Biochemist: The target is PTS sugar transporter subunit IIA from a Gammaproteobacteria bacterium.

Target sequence: MDVAKLLKPDSVHCGLSARSKKHALELLSQALAASSEAANAEEILEGLIQRERLGCTGLGRSVAMPHTRLSGLDQSIGAFLRLDDAVDFDSVDGAPVDLLFGLLVPEDCDDDQIREVRELIERLGDSALQQQLHQAEEPAQLYELLTESLTIIHKTSRA

Starting minibinder: SDAGYIKFLLVMKAAQLKVLIEALKQKIKDAEDDGDDDKKERAEERLIIAKIMYAMTLRRLAQ

A model of the two together, with the target as the first chain:
Amino acid sequence: MDVAKLLKPDSVHCGLSARSKKHALELLSQALAASSEAANAEEILEGLIQRERLGCTGLGRSVAMPHTRLSGLDQSIGAFLRLDDAVDFDSVDGAPVDLLFGLLVPEDCDDDQIREVRELIERLGDSALQQQLHQAEEPAQLYELLTESLTIIHKTSRA
Amino acid sequence: SDAGYIKFLLVMKAAQLKVLIEALKQKIKDAEDDGDDDKKERAEERLIIAKIMYAMTLRRLAQ
């Protein structure tokens, strides 16, 4: 899975404060709008809210993956936020969320795109990665962690 | 298409259930450490249900 296809360095943010789940979705919609010409932040926010009403996008362990379908996309577009304080997100395990990976999803998802999302979700669910994401001090470190290939790192550090 | 999006939603559901299963396993361990038999029993019951739902979701994805 190449997360760099979904994220740009300036789509990754930290040091944000959100008062609520809705406020966190507002911040995320702004980050996603900056990465897409297909919709403005208000359209994205409405889509995120309507999707959340159908069932929470909290993945557990302080992570959520809010998303919405958008016409005109060839592939998913992402943004990542780390909040200074976790907010209640109705997550499946009851944990509050401070790590948000937002996605704009194509209306026509093929099997490759579905596989990519599954792999992203599994990576975000990894507790070691989550710990590293919480310890990072700058957006560039978050971007590197999110786009890092575990295989490449292991090869270059071989003893 | 609606079929592709339905698969996307099922992928999300399977992932949520997989994480819920791991969280419930940890809750069971924590309840054992605390000596809280009621919390442990409730988490064990939820774990069985979550595993069944996970298996059913994977079956739907395999179609």
């Amino acid at each position: 899975m190449d997360v760099a296809k979904l994220l740009k360095p300036d789509s990754v943010h930290c040091g944000l404060s959100a008062r609520s789940k809705k406020h966190a979705l507002e911040l995320l919609s702004q980050a996603l709008a900056a990465s897409s010409e297909a919709a403005n932040a208000e359209e994205i926010l409405e889509g995120l809210i309507q999707r959340e009403r159908l069932g929470c996008t909290g993945l557990g362990r302080s992570v959520a993956m809010p998303h919405t379908r958008l016409s005109g996309l060839d592939q998913s577009i992402g943004a990542f936020l780390r909040l200074d304080d976790a907010v209640d997100f109705d997550s499946v395990d009851g944990a509050p969320v401070d790590l948000l990976f937002g996605l704009l999803v194509p209306e026509d998802c093929d099997d490759d795109q579905i596989r990519e999302v599954r792999e992203l979700i599994e990576r975000l669910g990894d507790s070691a990665l989550q710990q590293q994401l919480h310890q990072a001090e700058e957006p560039a470190q978050l971007y590197e962690l999110l786009t890092e290939s575990l295989t490449i790192i292991h090869k270059t550090s071989r003893a | 298409s609606d079929a592709g999006y339905i698969k996307f939603l099922l992928v999300m559901k399977a992932a949520q259930l997989k994480v819920l299963i791991e969280a419930l396993k940890q809750k069971i361990k924590d309840a054992e450490d605390d000596g809280d038999d009621d919390k442990k029993e409730r988490a064990e019951e939820r774990l069985i249900i979550a595993k069944i739902m996970y298996a059913m979701t994977l079956r739907r994805l395999a179609q």

Structural biologist: Every structure and change in binding here is a computational prediction, not a measurement.

Biochemist: What does G4E+L9V+L20Q do?

Structural biologist: It ranks worse than the starting design, which remains the incumbent. All three mutations lie in the binder's first helix. Val9 rests against the target's Arg51, and Gln20 adds a hydrogen bond to the target's Gly58 backbone. However, Glu4 puts a negative charge near the target's Asp108, and that repulsion may outweigh the gains.

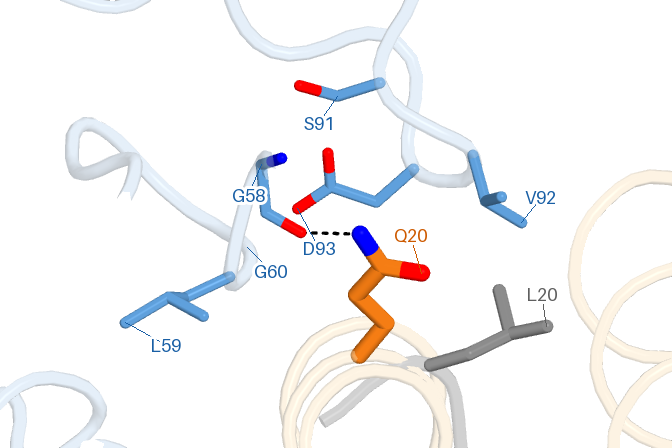
L20Q near the target's Gly58, Leu59 and Val92, with the old side chain gray, the new one orange and target residues blue. Only one of the repeated predictions is pictured each time, with dashes for its possible hydrogen bonds; a bond that most other predictions lack is treated as absent in the text.

Biochemist: And L9E+V19I?

Structural biologist: That comes out ahead in the prediction and becomes the incumbent. Where the binder's Leu9 only grazed the target's Arg51 and His67, Glu9 forms a salt bridge with the arginine and a hydrogen bond with the histidine. The longer Ile19 trades the target's Leu59 for Gly60, Val92 and Asp93. Either mutation could be responsible.

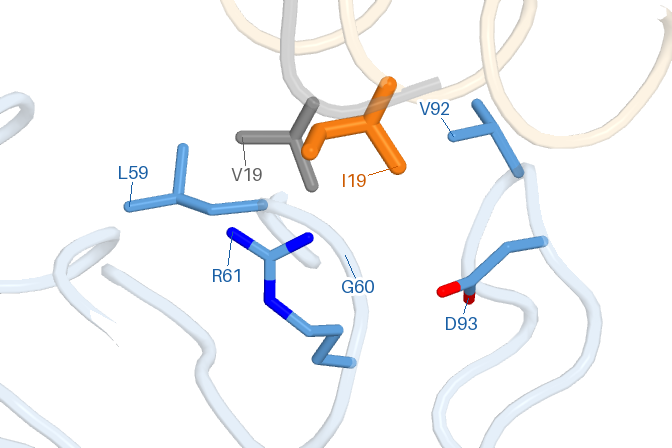
V19I beside the target's Leu59, Gly60, Val92 and Asp93.

Biochemist: How does E9L+M12E compare?

Structural biologist: It scores about level, so the incumbent stays. The binder's Met12 gives up its packing on the target's Thr57, Leu59, Met65 and His67, while Glu12 takes over Glu9's bonds to Arg51 and His67. Residues three apart share a helical face, so a carboxylate can apparently serve this patch from either position.

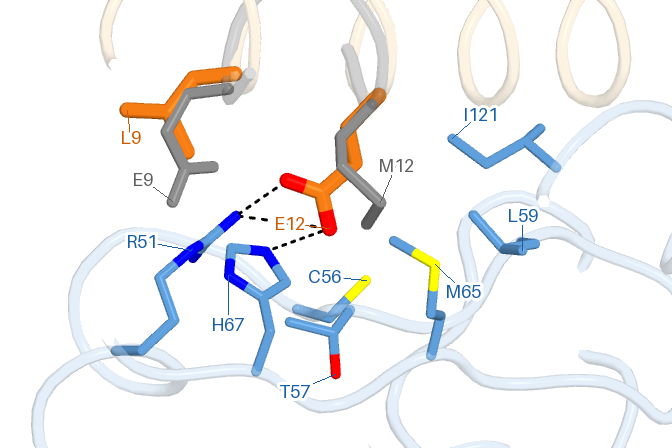
M12E and E9L near the target's Arg51, Met65 and His67.

Biochemist: What about V11Q+L61D?

Structural biologist: By the model, it is less likely to bind, and both mutations are dropped. The binder's Gln11 leans on the target's Arg118 as valine did. In the second helix, Leu61 only brushed that arginine, and Asp61 makes no lasting target contact. Elsewhere, the binder's Lys7 loses its salt bridge to the target's Asp111. Nonpolar side chains may suit the arginine's hydrocarbon stem better.

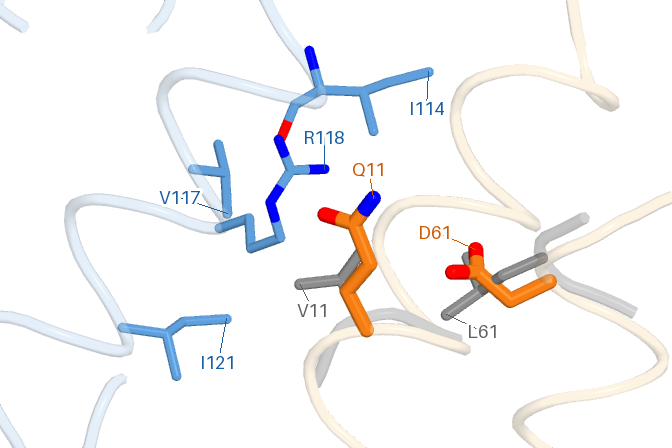
V11Q and L61D with the target's Ile114, Val117, Arg118 and Ile121.

Biochemist: What happens with K7R+E9K?

Structural biologist: It ranks far worse and is set aside. No reliable binding arrangement emerges, so I can't describe new contacts. Arg7 preserves the binder's positive charge, whereas Lys9 reverses the charge that paired with the target's Arg51. Repulsion there is plausible, though untested on its own.

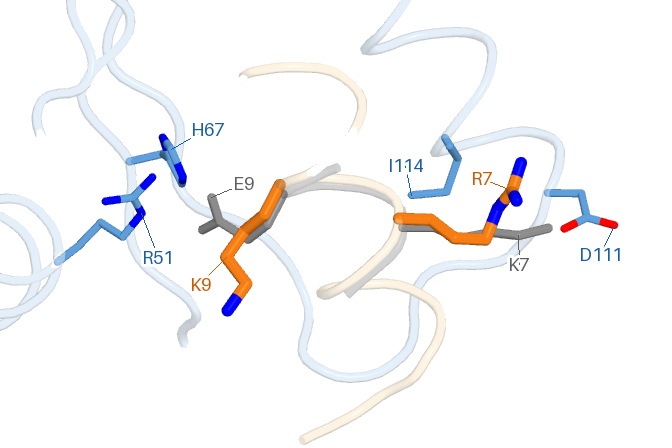
E9K and K7R with the target's Arg51, His67, Asp111 and Ile114.

Biochemist: And E9L+M12E+I19V?

Structural biologist: The prediction is essentially a tie, leaving the incumbent in place. The binder's Glu12 again stands in for Glu9 at the target's Arg51 and His67. Val19 keeps the target's Asp93 but lets go of Gly60 and Val92. Since E9L+M12E also ties, isoleucine's extra carbon seems to matter little in this background.

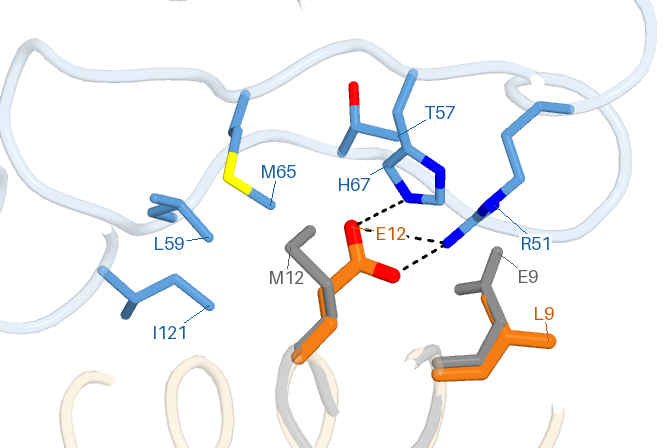
M12E and E9L beside the target's Arg51, Leu59 and His67.

Biochemist: Where does K7H+V11D+I19F land?

Structural biologist: Below the incumbent, so it goes no further. The binder's His7 still touches the target's Ile114 but lacks lysine's salt bridge to Asp111. Asp11 gains one with the target's Arg118, and the bulkier Phe19 exchanges the target's Val92 for Arg61. A new charge pair evidently doesn't guarantee a better prediction.

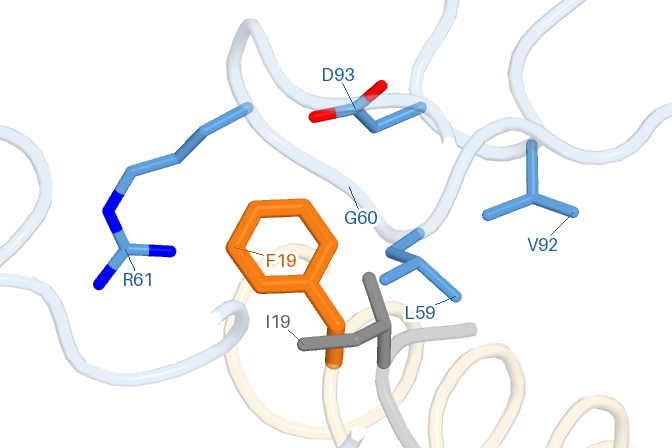
I19F near the target's Gly60, Arg61 and Asp93.

Biochemist: What comes of G4F+V11A+Q16Y?

Structural biologist: It falls far behind in the prediction and is discarded. The binder's Phe4 adds packing on the target's Val105, Cys109 and Ile114, and Ala11 still meets Arg118. But Gln16's amide had hydrogen-bonded to the target backbone at Cys56 and Gly58. Tyr16 instead lies on the target's Val92, which the binder's Ile19 and Leu20 leave. Losing that polar anchor may be the main cost.

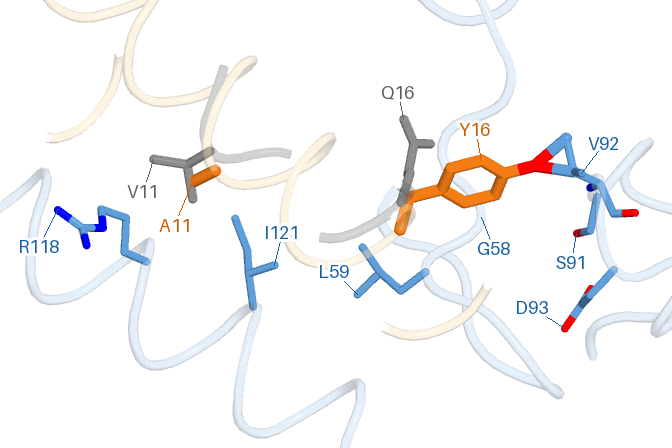
Q16Y and V11A with the target's Gly58, Val92 and Arg118.

Biochemist: How about S1Y+L20W?

Structural biologist: It is much less likely to bind, by the model, and the incumbent stands. At the binder's tip, Ser1 made backbone hydrogen bonds to the target's Arg69 and Asp108, whereas Tyr1 finds no stable partner. The binder's Asp2 also ends up near the like-charged Asp108. Trp20 contacts the target's Val92 just as leucine did, so I suspect the disturbed tip.

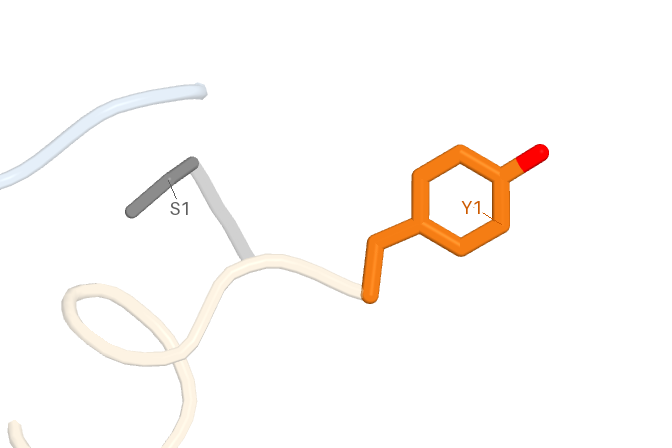
S1Y, with the old binder laid onto the new pose and no target residue close enough to be drawn.

Biochemist: And E9L+A14S+I19V?

Structural biologist: This ranks worse and isn't kept. The binder loses Glu9's bonds to the target's Arg51 and His67, this time without Glu12 to compensate, which may explain the drop. Val19 shifts back to the target's Leu59. Neither alanine nor serine at binder position 14 engages the target, though serine is less favorable in a helix.

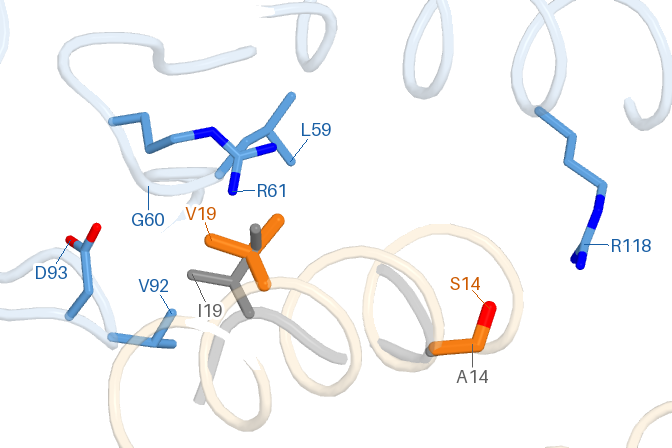
I19V and A14S with the target's Leu59, Val92 and Arg118.

Biochemist: What does K7E+F8S+E9V do?

Structural biologist: It scores far below the incumbent and is dropped, with no trustworthy pose to inspect. The binder's Phe8 had covered the target's His67, Leu103, Val105 and Val117, a largely hydrophobic patch that small, polar serine is unlikely to fill. Glu7 also reverses the charge facing the target's Asp111, and Val9 cannot form a salt bridge with Arg51. Any of these could contribute.

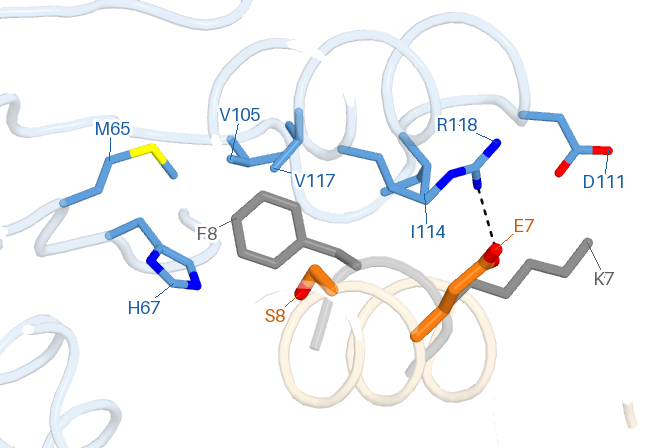
F8S and K7E with the target's His67, Val105, Asp111 and Val117.

Biochemist: How does F8I+E9M+A23V fare?

Structural biologist: By the model, it is more likely to bind, and it becomes the incumbent. The binder's Ile8 keeps the target's Val105 and Val117, exchanging His67 and Leu103 for Cys109 and Ile114. The binder's Tyr5 now reaches the target's His67 and Thr68. Met9 packs along the target's Arg51, and Val23 meets Asp93 as alanine did. The salt bridges from binder positions 7 and 9 are gone, so improved packing may be making up for them.

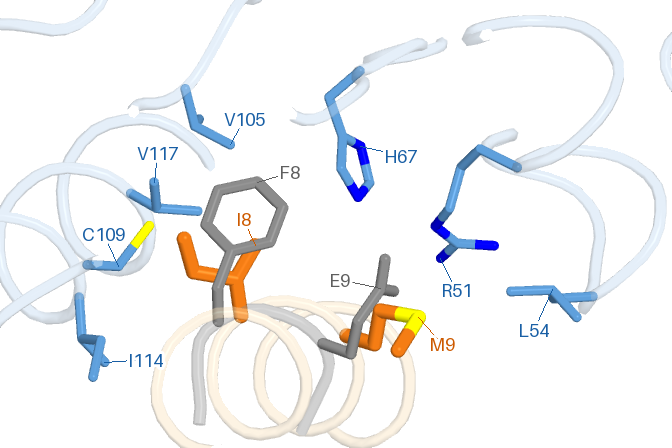
F8I and E9M near the target's Arg51, Val105, Ile114 and Val117.

Biochemist: What about D2Y+M12L+Q16V?

Structural biologist: It ranks far worse, so the incumbent holds. The binder's Tyr2 touches the target's Arg69 but cannot reproduce aspartate's salt bridge. Branched Leu12 misses the target's Met65 and Ile121, which flexible methionine reached. Val16 has no amide to bond with the target's Cys56 and Gly58 backbone. With losses at every mutated position, I can't single out a cause.

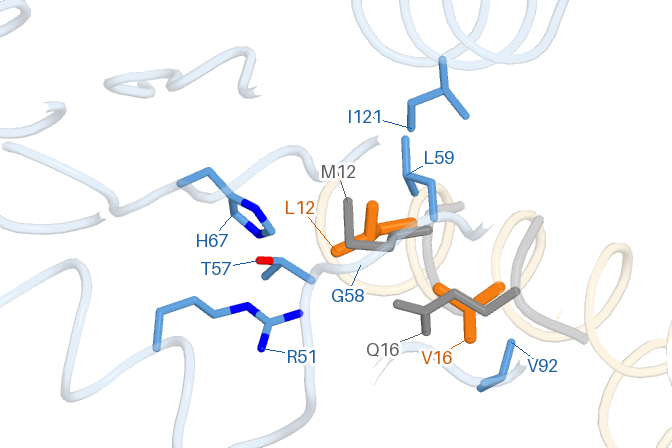
M12L and Q16V with the target's Thr57, Gly58, His67 and Val92.

Biochemist: And S1P+A15R+L20R?

Structural biologist: That comes out far behind in the prediction and is set aside. The binder's Arg15 gains hydrogen bonds to the target backbone at Leu59 and Gly125. However, Pro1 loses serine's backbone bond to the target's Asp108, Arg20 only skims Val92, and the binder's Glu22 parts from the target's Arg61. The added positive charges may sit poorly near that arginine.

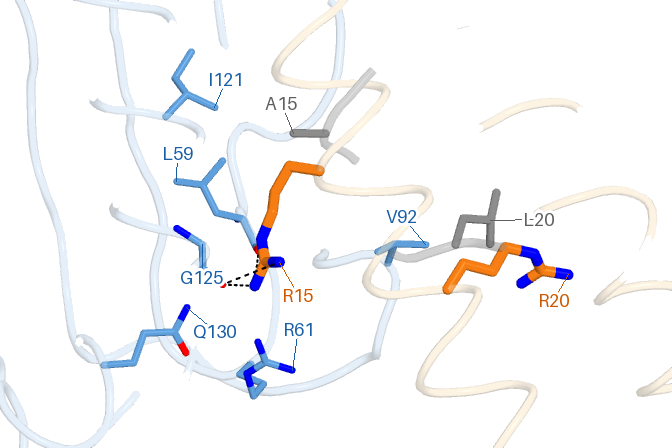
A15R and L20R near the target's Leu59, Arg61, Val92 and Gly125.

Biochemist: What happens with K7E+E22L+V23P?

Structural biologist: It scores below the incumbent and isn't carried forward. The binder's Glu7 stays on the target's Ile114 and gains a salt bridge to Arg118, but Leu22 forfeits the one to Arg61. Pro23 loses touch with the target's Asp93 and, lacking a backbone amide hydrogen, may distort the helix.

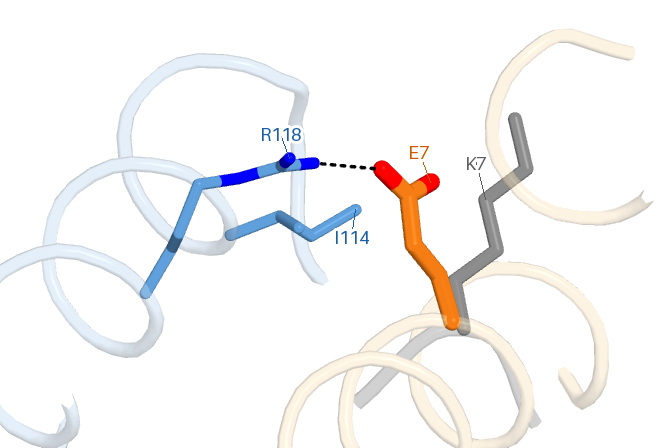
K7E beside the target's Ile114 and Arg118.

Biochemist: How does G4S+V11I+I19V compare?

Structural biologist: It ranks better and takes over as the incumbent. Where the binder's Gly4 hardly met the target, Ser4 packs on Cys109 and hydrogen-bonds to its backbone. Ile11 keeps a nonpolar contact with the target's Arg118, and Val19 retains Val92 while releasing Asp93. Serine's bond is an appealing explanation, but it isn't isolated, and the binder's Ile8 and Leu20 lose some packing.

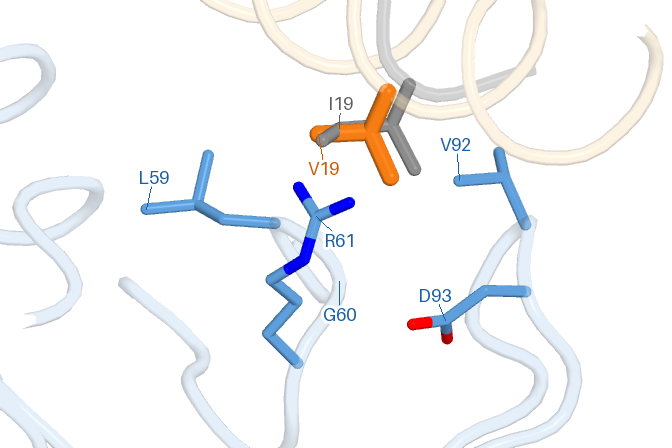
I19V near the target's Gly60, Val92 and Asp93.

Biochemist: Which design is best overall?

Structural biologist: That one, which ranks far better than the start and has a confidently predicted interface. Its net mutations are G4S+F8I+L9M+V11I+A23V.

Final sequence: SDASYIKIMLIMKAAQLKVLIEVLKQKIKDAEDDGDDDKKERAEERLIIAKIMYAMTLRRLAQ

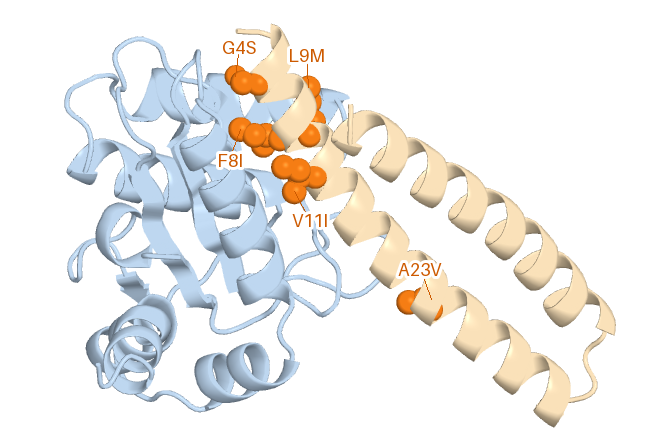
The final complex, with the target pale blue, the binder pale orange and side chains that differ from the start as orange spheres.

Biochemist: So what does this target want from a binder?

Structural biologist: The predictions favor one helix with a hydrophobic face and well-placed polar anchors, although grouped mutations leave individual roles uncertain. The binder's Tyr5 covers the target's Arg51, His67 to Arg69 and Val105. Position 8 suits a substantial hydrophobe against the target's Val105 and Val117, and Met12 spans its Thr57, Leu59, Met65 and His67. Valine or isoleucine fits binder positions 11 and 19, against the target's Arg118 and Val92 respectively. The target's Arg51 accepts methionine at binder position 9, or glutamate at 9 or 12.

The favored anchors are the binder's Ser1, Ser4 and Gln16, which bond to the target's Glu107 to Cys109 loop and its Cys56 and Gly58 backbone. The binder's Asp2 and Glu22 pair with the target's Arg69 and Arg61.

The predictions caution against replacing those anchors with nonpolar or bulky residues, putting serine at binder position 8 or proline within the helix, and placing like charges beside the target's Asp108 or Arg51.